# Fitting a minibinder to a TY-Chap domain

How can a small protein grip a surface that mixes oily side chains with polar and charged ones? Burying the oily groups is generally favourable, but polar groups need new partners when they lose water. This site on a TY-Chap N-terminal domain-containing protein from Couchioplanes caeruleus poses that problem across its strands and loops.

Target sequence: MTQDLGRRLPLLPVGDIVILQSGAHYTQVHRDTDELDVEAVSNHHLPAHQQLSAAQQEQLAAAGWTRPAPPATYNWWIRQPAPFSTRDGLRLAERMVAALRDVYGIVSPDTLVEQTDNILD

Starting binder, 65 residues: MEEFKKMIEFAAKNPKKANRVIRRKVVELYLEKKGALTEEAILKHLEKISNDKEYLIKIAKELLQ

Structure prediction before any mutation:
Amino acid sequence: MTQDLGRRLPLLPVGDIVILQSGAHYTQVHRDTDELDVEAVSNHHLPAHQQLSAAQQEQLAAAGWTRPAPPATYNWWIRQPAPFSTRDGLRLAERMVAALRDVYGIVSPDTLVEQTDNILD
Amino acid sequence: MEEFKKMIEFAAKNPKKANRVIRRKVVELYLEKKGALTEEAILKHLEKISNDKEYLIKIAKELLQ
Repeated sequence: MTQDLGRRLPLLPVGDIVILQSGAHYTQVHRDTDELDVEAVSNHHLPAHQQLSAAQQEQLAAAGWTRPAPPATYNWWIRQPAPFSTRDGLRLAERMVAALRDVYGIVSPDTLVEQTDNILD
Repeated sequence: MEEFKKMIEFAAKNPKKANRVIRRKVVELYLEKKGALTEEAILKHLEKISNDKEYLIKIAKELLQ
């Protein structure tokens, strides 16, 4: 999953969104004109019984995710400007999968559902 | 407006997954339709969305009418 996703990310058409989800937990990437805009779900969108602890939030920060700052951003985020190398794609995909595994506790990647869409066409 | 129809539909169906680019564009289109497009108005509407999870859905649906 991670290697296949990572090889796809540099090649995403403008407007593509890829979402990895298990229940309320998700990470996603949106290909905008000049960047990949990556998000990990935050307490702003998580239900009360699934709120991230302070320690879990520090794990996301330590892994390189930027803290949400409403109203500008609601989720944890990473932005990768173009041009994209294969290494960039693999690194971003690992961050998306690792957040789900290591912070949100999704132990098996087989339980993750991948959704794709294009919001321009 | 037609080039952004899918984006607006995505925001209406998946408001939690509408990132900063999508949210801003939806607000811009809404304010443009109302003849009130300014940076100050955009920021006020983005703040309203952050405090009311249903507001993004409301304006997106209004744009799709």

All structures and binding outcomes here are computed predictions, not measurements. Each variant carries binder mutations and is compared with the current lead, initially the starting binder.

## K16Q+E47V

Q: Loop residue Lys16 touches target Tyr26 and His45, while Glu47 in helix 3 rests against target Pro71. How does K16Q+E47V affect the thermodynamic favourability of binding?

A: It is predicted to be about the same. Gln16 keeps the backbone hydrogen bond to target Tyr26 and Val47 still meets Pro71, suggesting that neither charge is essential.

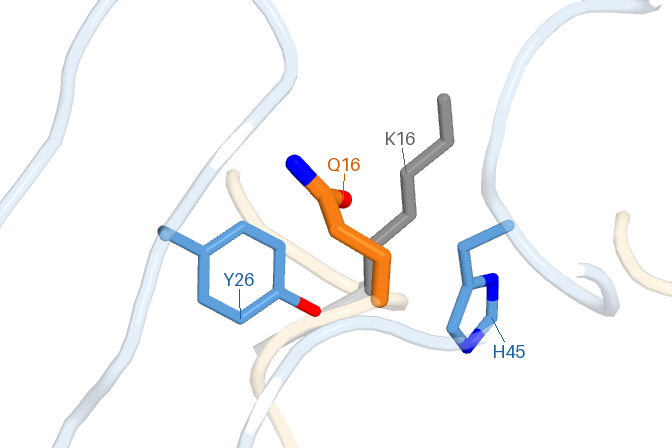
K16Q beside target Tyr26 and His45, with the old side chain gray, the new one orange and target residues blue. The close-ups each come from a single predicted structure, whose polar contacts are dashed; the text goes by what most predictions agree on, which may be fewer bonds.

## K16Q+K17F

Q: Lys16's loop neighbour, Lys17, lies against target Ile19, Tyr26 and Gln28 and hydrogen-bonds to Gln21. Is K16Q+K17F worth making?

A: Not for binding; little change is expected. Phe17 covers target Ile19, Gln21 and Tyr26, but hydrogen bonds to Gln21, His45 and Ala72 disappear, perhaps offsetting any gain.

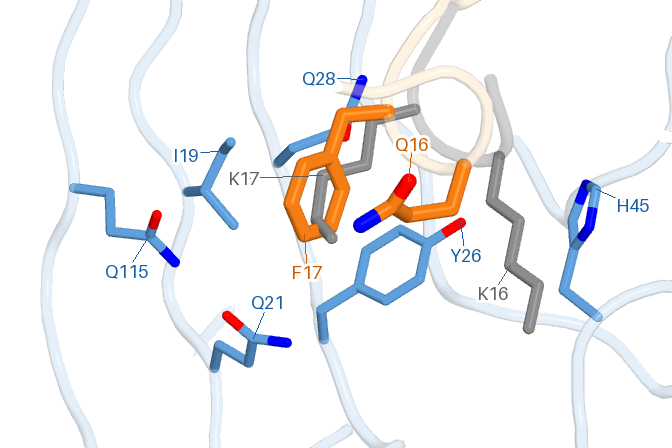
K16Q+K17F near target Ile19, Gln21, Tyr26 and His45.

## R20N+E47L

Q: Arg20 in helix 2 forms salt bridges with target Glu35 and Asp37, and Glu47 touches target Pro71. Is R20N+E47L harmful or helpful to the complex?

A: Very harmful, the prediction says, and no reliable bound arrangement emerges. Short, neutral asparagine cannot replace those salt bridges, a plausible cause, though Leu47 may contribute.

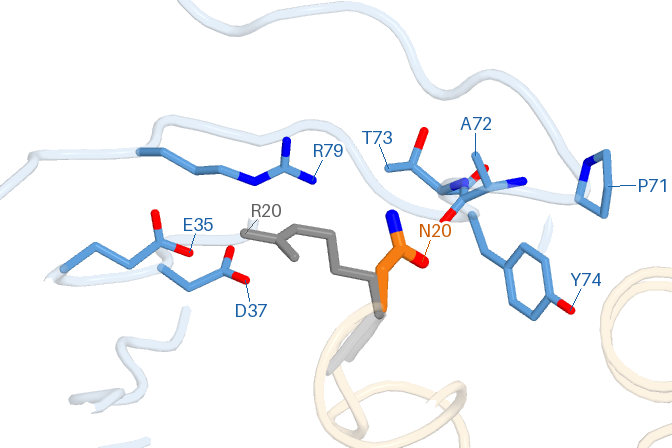
R20N laid onto the current lead's pose, near target Glu35, Asp37 and Arg79.

## K16R+R23K

Q: Lys16 contacts target Tyr26 and His45, while Arg23 in helix 2 reaches target Tyr74 and the Ala72 backbone. Does K16R+R23K compromise recognition of the target?

A: Yes, predicted recognition suffers badly. Both mutations preserve charge, yet the binder cannot be placed confidently, leaving no contacts to explain why.

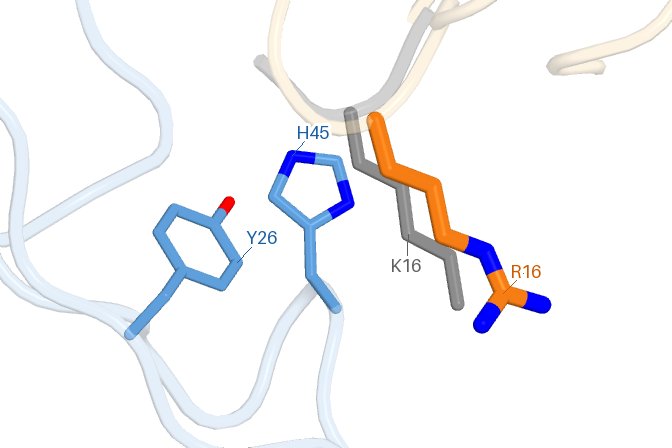
K16R beside target Tyr26 and His45.

## K17F+L43D

Q: Lys17 touches target Ile19, Gln21, Tyr26 and Gln28, while Leu43 in helix 3 has no lasting target contact. How does K17F+L43D affect the favourability of binding?

A: It goes up in the prediction, and this variant becomes the current lead. Phe17 lies on target Ile19 and Tyr26, and Asp43 grazes target Pro71. A ring plausibly suits that hydrophobic patch, but K17F brings no gain alongside K16Q, so neither mutation earns sole credit.

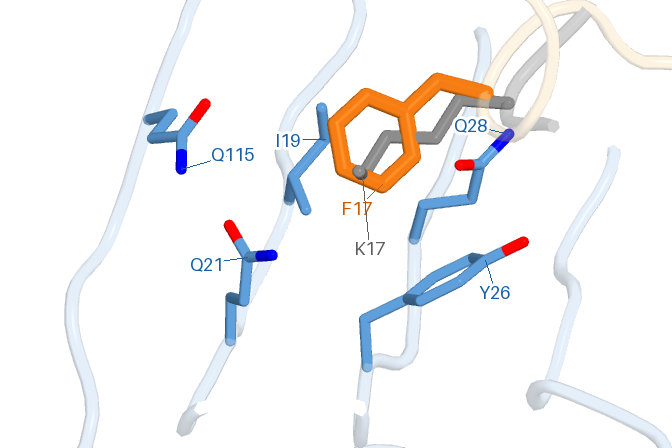
K17F among target Ile19, Gln21, Tyr26 and Gln28.

## R20Y+K53P

Q: Arg20 pairs with target Glu35 and Asp37, and Lys53 in helix 4 brushes target His44 and His45. Is R20Y+K53P worth it?

A: Probably not; binding is predicted to fall sharply. Tyr20 rests on target Ala72 without salt bridges, and Pro53 makes no steady contact. The lost charge pairing is a likely cause, though proline may also disturb its helix.

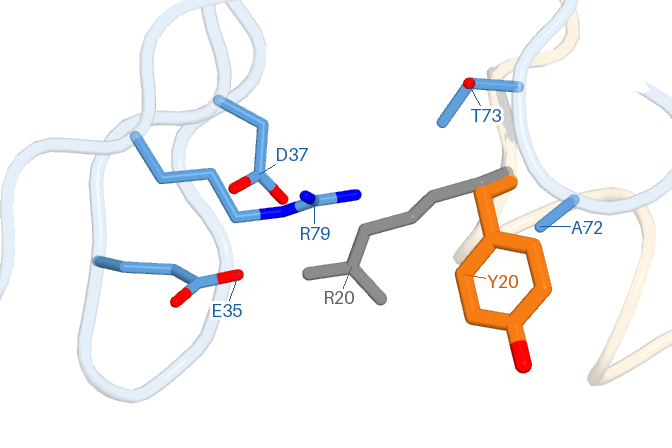
R20Y near target Glu35, Asp37 and Ala72.

## R23K+K53S

Q: Arg23 touches target Ala72 and Tyr74, while Lys53 skims target His44 and His45. Does R23K+K53S harm or help the complex?

A: It is predicted to help, and both mutations carry forward. Lys23 only grazes target His45 and Ser53 has no steady partner, so the benefit may be indirect: binder Asn14 and Lys16 gain hydrogen bonds to target Gln115 and the Gly23 backbone, respectively. This also casts suspicion on Arg16 in K16R+R23K, although the backgrounds differ.

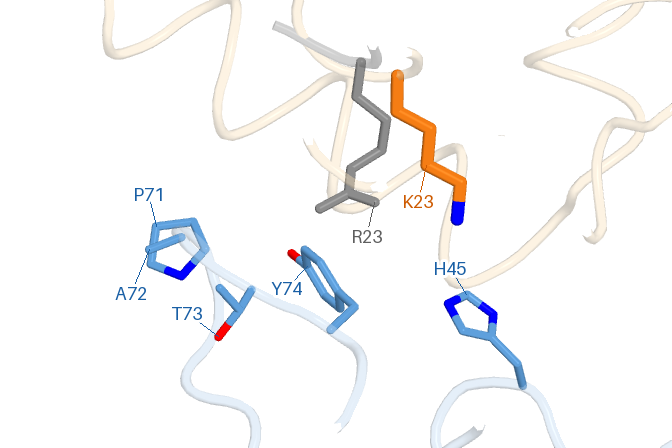
R23K near target His45, Ala72 and Tyr74.

## F17Q+R20D

Q: Phe17 covers target Ile19, Gln21 and Tyr26, and Arg20 bridges target Glu35 and Asp37. Does F17Q+R20D compromise recognition?

A: Yes, severely in the model. Asp20 loses the salt bridges and sits near target Glu39, where like charges probably repel. Gln17 also gives up packing against target Gln21 and Tyr26.

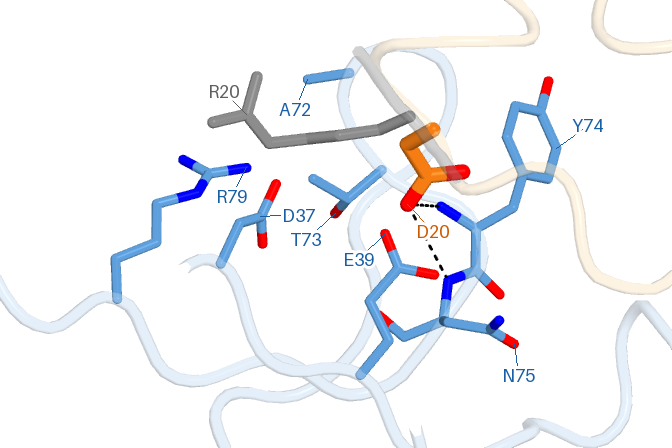
R20D near target Asp37, Glu39, Thr73 and Tyr74.

## I22L+E47Q

Q: Ile22 in helix 2 leans on target Ile119, and Glu47 now just brushes target Tyr74. What does I22L+E47Q do to the favourability of binding?

A: It is predicted to drop steeply. Leu22 still meets target Ile119, and Gln47 reaches target Pro71. Hydrogen bonds to target Gln115 and Gly23 vanish while others form, so the contacts offer no clear explanation.

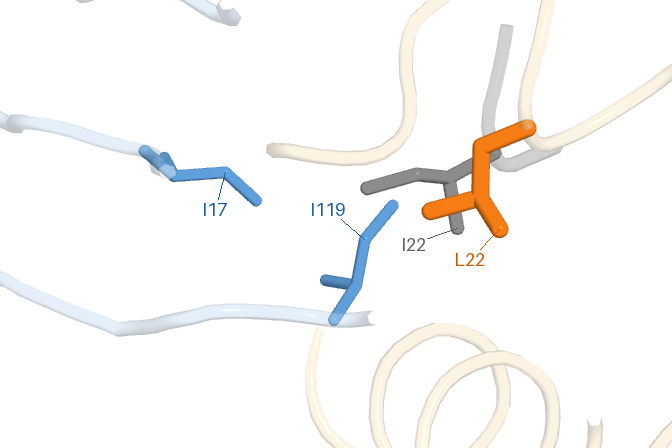
I22L beside target Ile17 and Ile119.

## F17K+N19K

Q: Phe17 sits on target Ile19, Gln21 and Tyr26, while Asn19, in the same binder loop, hydrogen-bonds to target His30. Is F17K+N19K worthwhile?

A: Probably not; a large loss of binding is predicted, with no dependable pose. The starting binder accommodates Lys17, so the long, charged Lys19 is the likelier problem.

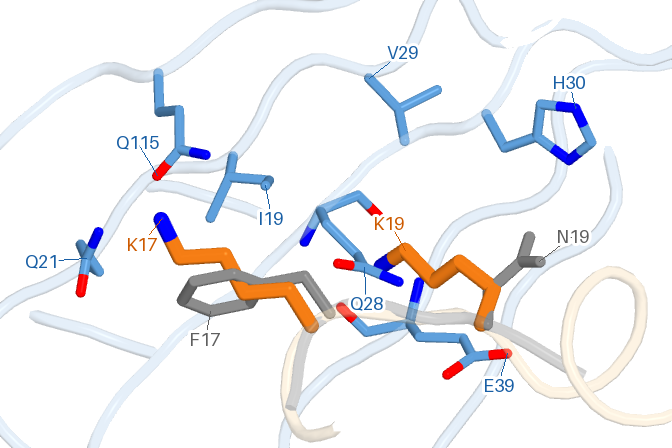
F17K+N19K laid onto the current lead's pose, near target Ile19, Gln28 and His30.

## R20S+E47D

Q: Arg20 engages target Glu35 and Asp37, and Glu47 lightly contacts target Tyr74. Is R20S+E47D harmful or helpful?

A: Strongly harmful, by prediction. Ser20 touches target Thr73 and keeps a backbone hydrogen bond to Glu39, while the Asp47 backbone bonds to target Tyr74. These apparently cannot make up for the missing salt bridges.

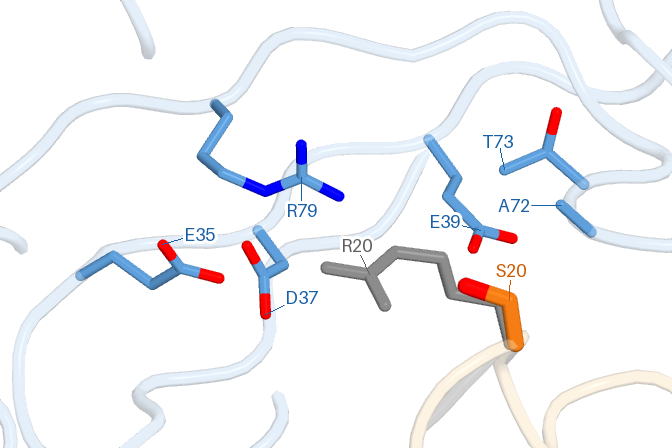
R20S near target Glu35, Asp37, Glu39 and Thr73.

## F17V+N19T

Q: Phe17 contacts target Ile19, Gln21 and Tyr26, and Asn19 bonds to target His30. Does F17V+N19T compromise recognition?

A: No, predicted recognition is essentially unaffected, and the current lead stays. Val17 still covers target Ile19 and Tyr26, and Thr19 keeps the hydrogen bond to target His30. Each seems to preserve the useful chemistry of its position.

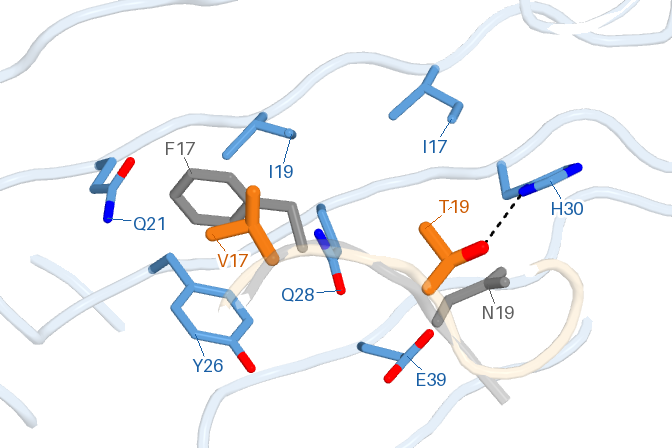
F17V+N19T near target Ile19, Tyr26, Gln28 and His30.

## E47V+S50N

Q: In helix 3, Ser50 rests against target Tyr74, which Glu47 only skims. How does E47V+S50N affect the favourability of binding?

A: It is computed to rise, making this the current lead. Asn50 hydrogen-bonds to target His45 while retaining Tyr74, and binder Leu46 settles against target Pro71. Val47 makes only glancing contacts, so asparagine's longer polar reach may explain the gain, though it is not tested alone.

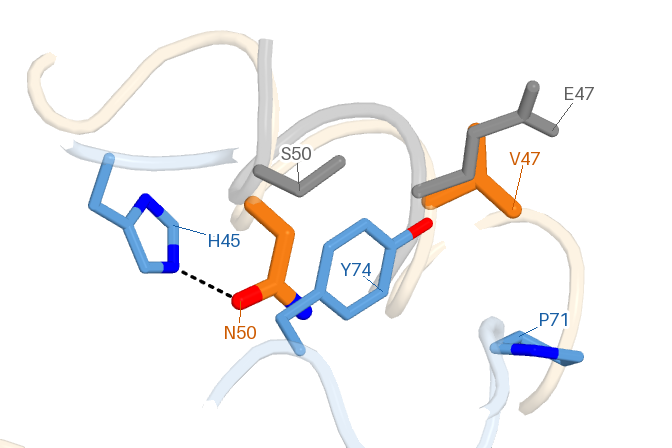
E47V+S50N beside target His45, Pro71 and Tyr74.

## N19D+R20P

Q: Asn19 bonds to target His30, and Arg20 to target Glu35, Asp37 and Glu39. Is N19D+R20P worth trying?

A: Probably not; modelled binding falls sharply, and no trustworthy pose remains. Removing a positive charge and adding a negative one probably suits this acidic patch poorly, and proline also lacks a backbone hydrogen-bond donor.

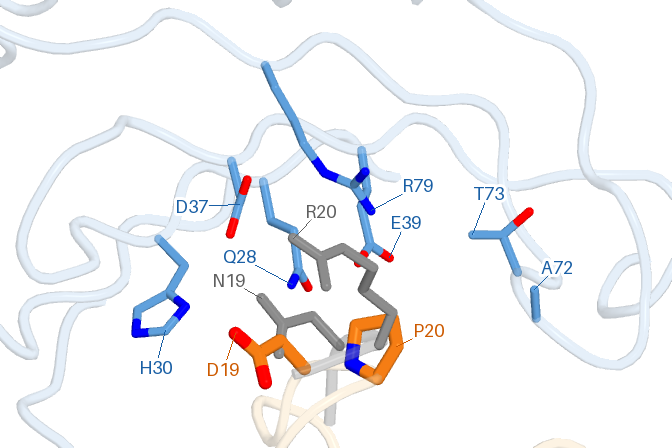
N19D+R20P near target His30, Asp37 and Glu39.

## K6I+K16L

Q: Lys6 in helix 1 hydrogen-bonds to the backbone of target Asn118 and Asp121, and Lys16 to that of target Gly23. Does K6I+K16L harm or help the complex?

A: Neither; the prediction is roughly neutral. Those bonds disappear, but Ile6 lies along target Ile119, Leu120 and Asp121, and Leu16 retains target Tyr26. Packing may be enough at these positions.

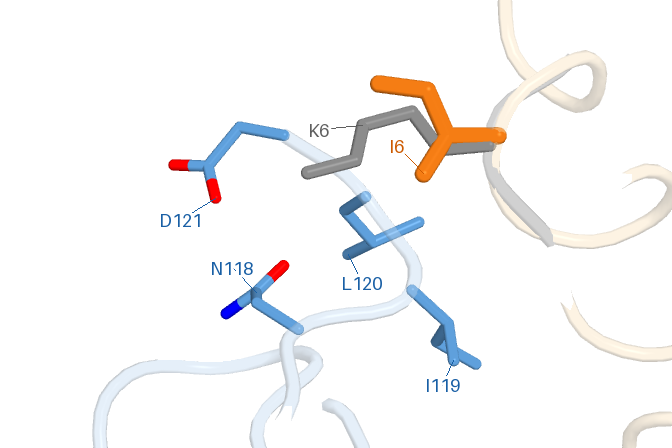
K6I beside target Asn118, Ile119, Leu120 and Asp121.

## K6A+F17Y

Q: Lys6 touches target Asn118, Ile119 and Asp121, while Phe17 covers target Ile19, Gln21 and Tyr26. Does K6A+F17Y compromise recognition?

A: No, it is expected to hold steady, and the current lead stays. Tyr17 keeps the same partners and Ala6 still meets target Ile119, suggesting that neither the added hydroxyl nor the lost charge matters much.

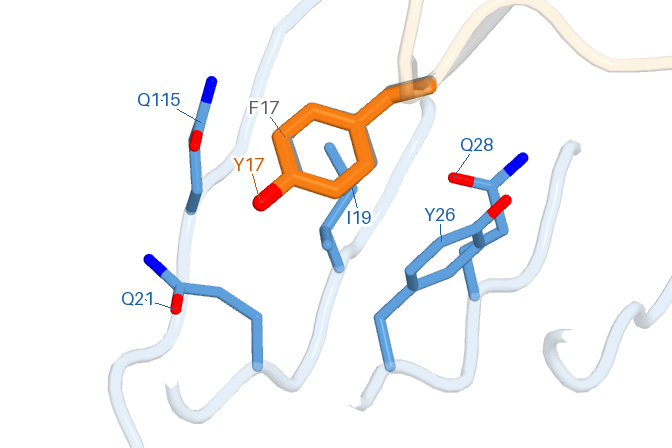
F17Y among target Ile19, Gln21, Tyr26 and Gln28.

## What this target wants from a binder

The best design combines K17F+L43D, R23K+K53S and E47V+S50N. It is predicted to bind far better than the starting binder, with a confidently modelled interface.

Final sequence: MEEFKKMIEFAAKNPKFANRVIKRKVVELYLEKKGALTEEAIDKHLVKINNDSEYLIKIAKELLQ

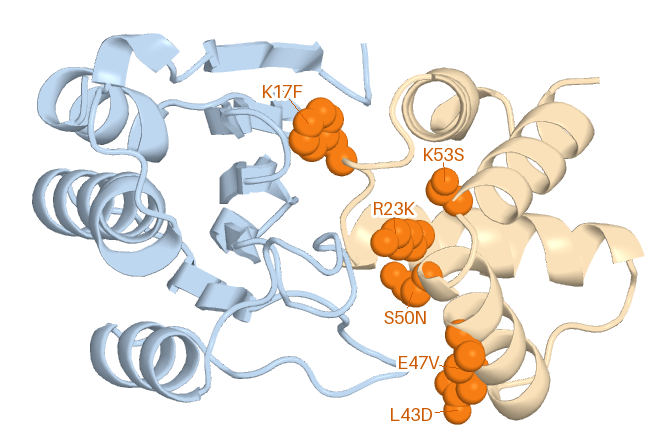
The final complex, with the target pale blue, the binder pale orange and side chains that differ from the start as orange spheres.

The predictions favour arginine at binder position 20, facing target Glu35 and Asp37. Every variant replacing it fares far worse, although each carries a second mutation. They also favour an aromatic or hydrophobic residue at 17 over target Ile19 and Tyr26, a small neutral hydrogen-bonding residue at 19 for target His30, and asparagine at 50 for target His45.

Binder Met7, Phe10 and Ile22 form a hydrophobic cluster around target Ile119, though the first two are never varied. Positions 6 and 16 accept some uncharged replacements.

The predictions argue against lysine at 19 and acidic residues at 19 or 20. They also advise caution with arginine at 16 and leucine at 22, conservative-looking mutations that each appear in a pair with a large predicted loss of binding.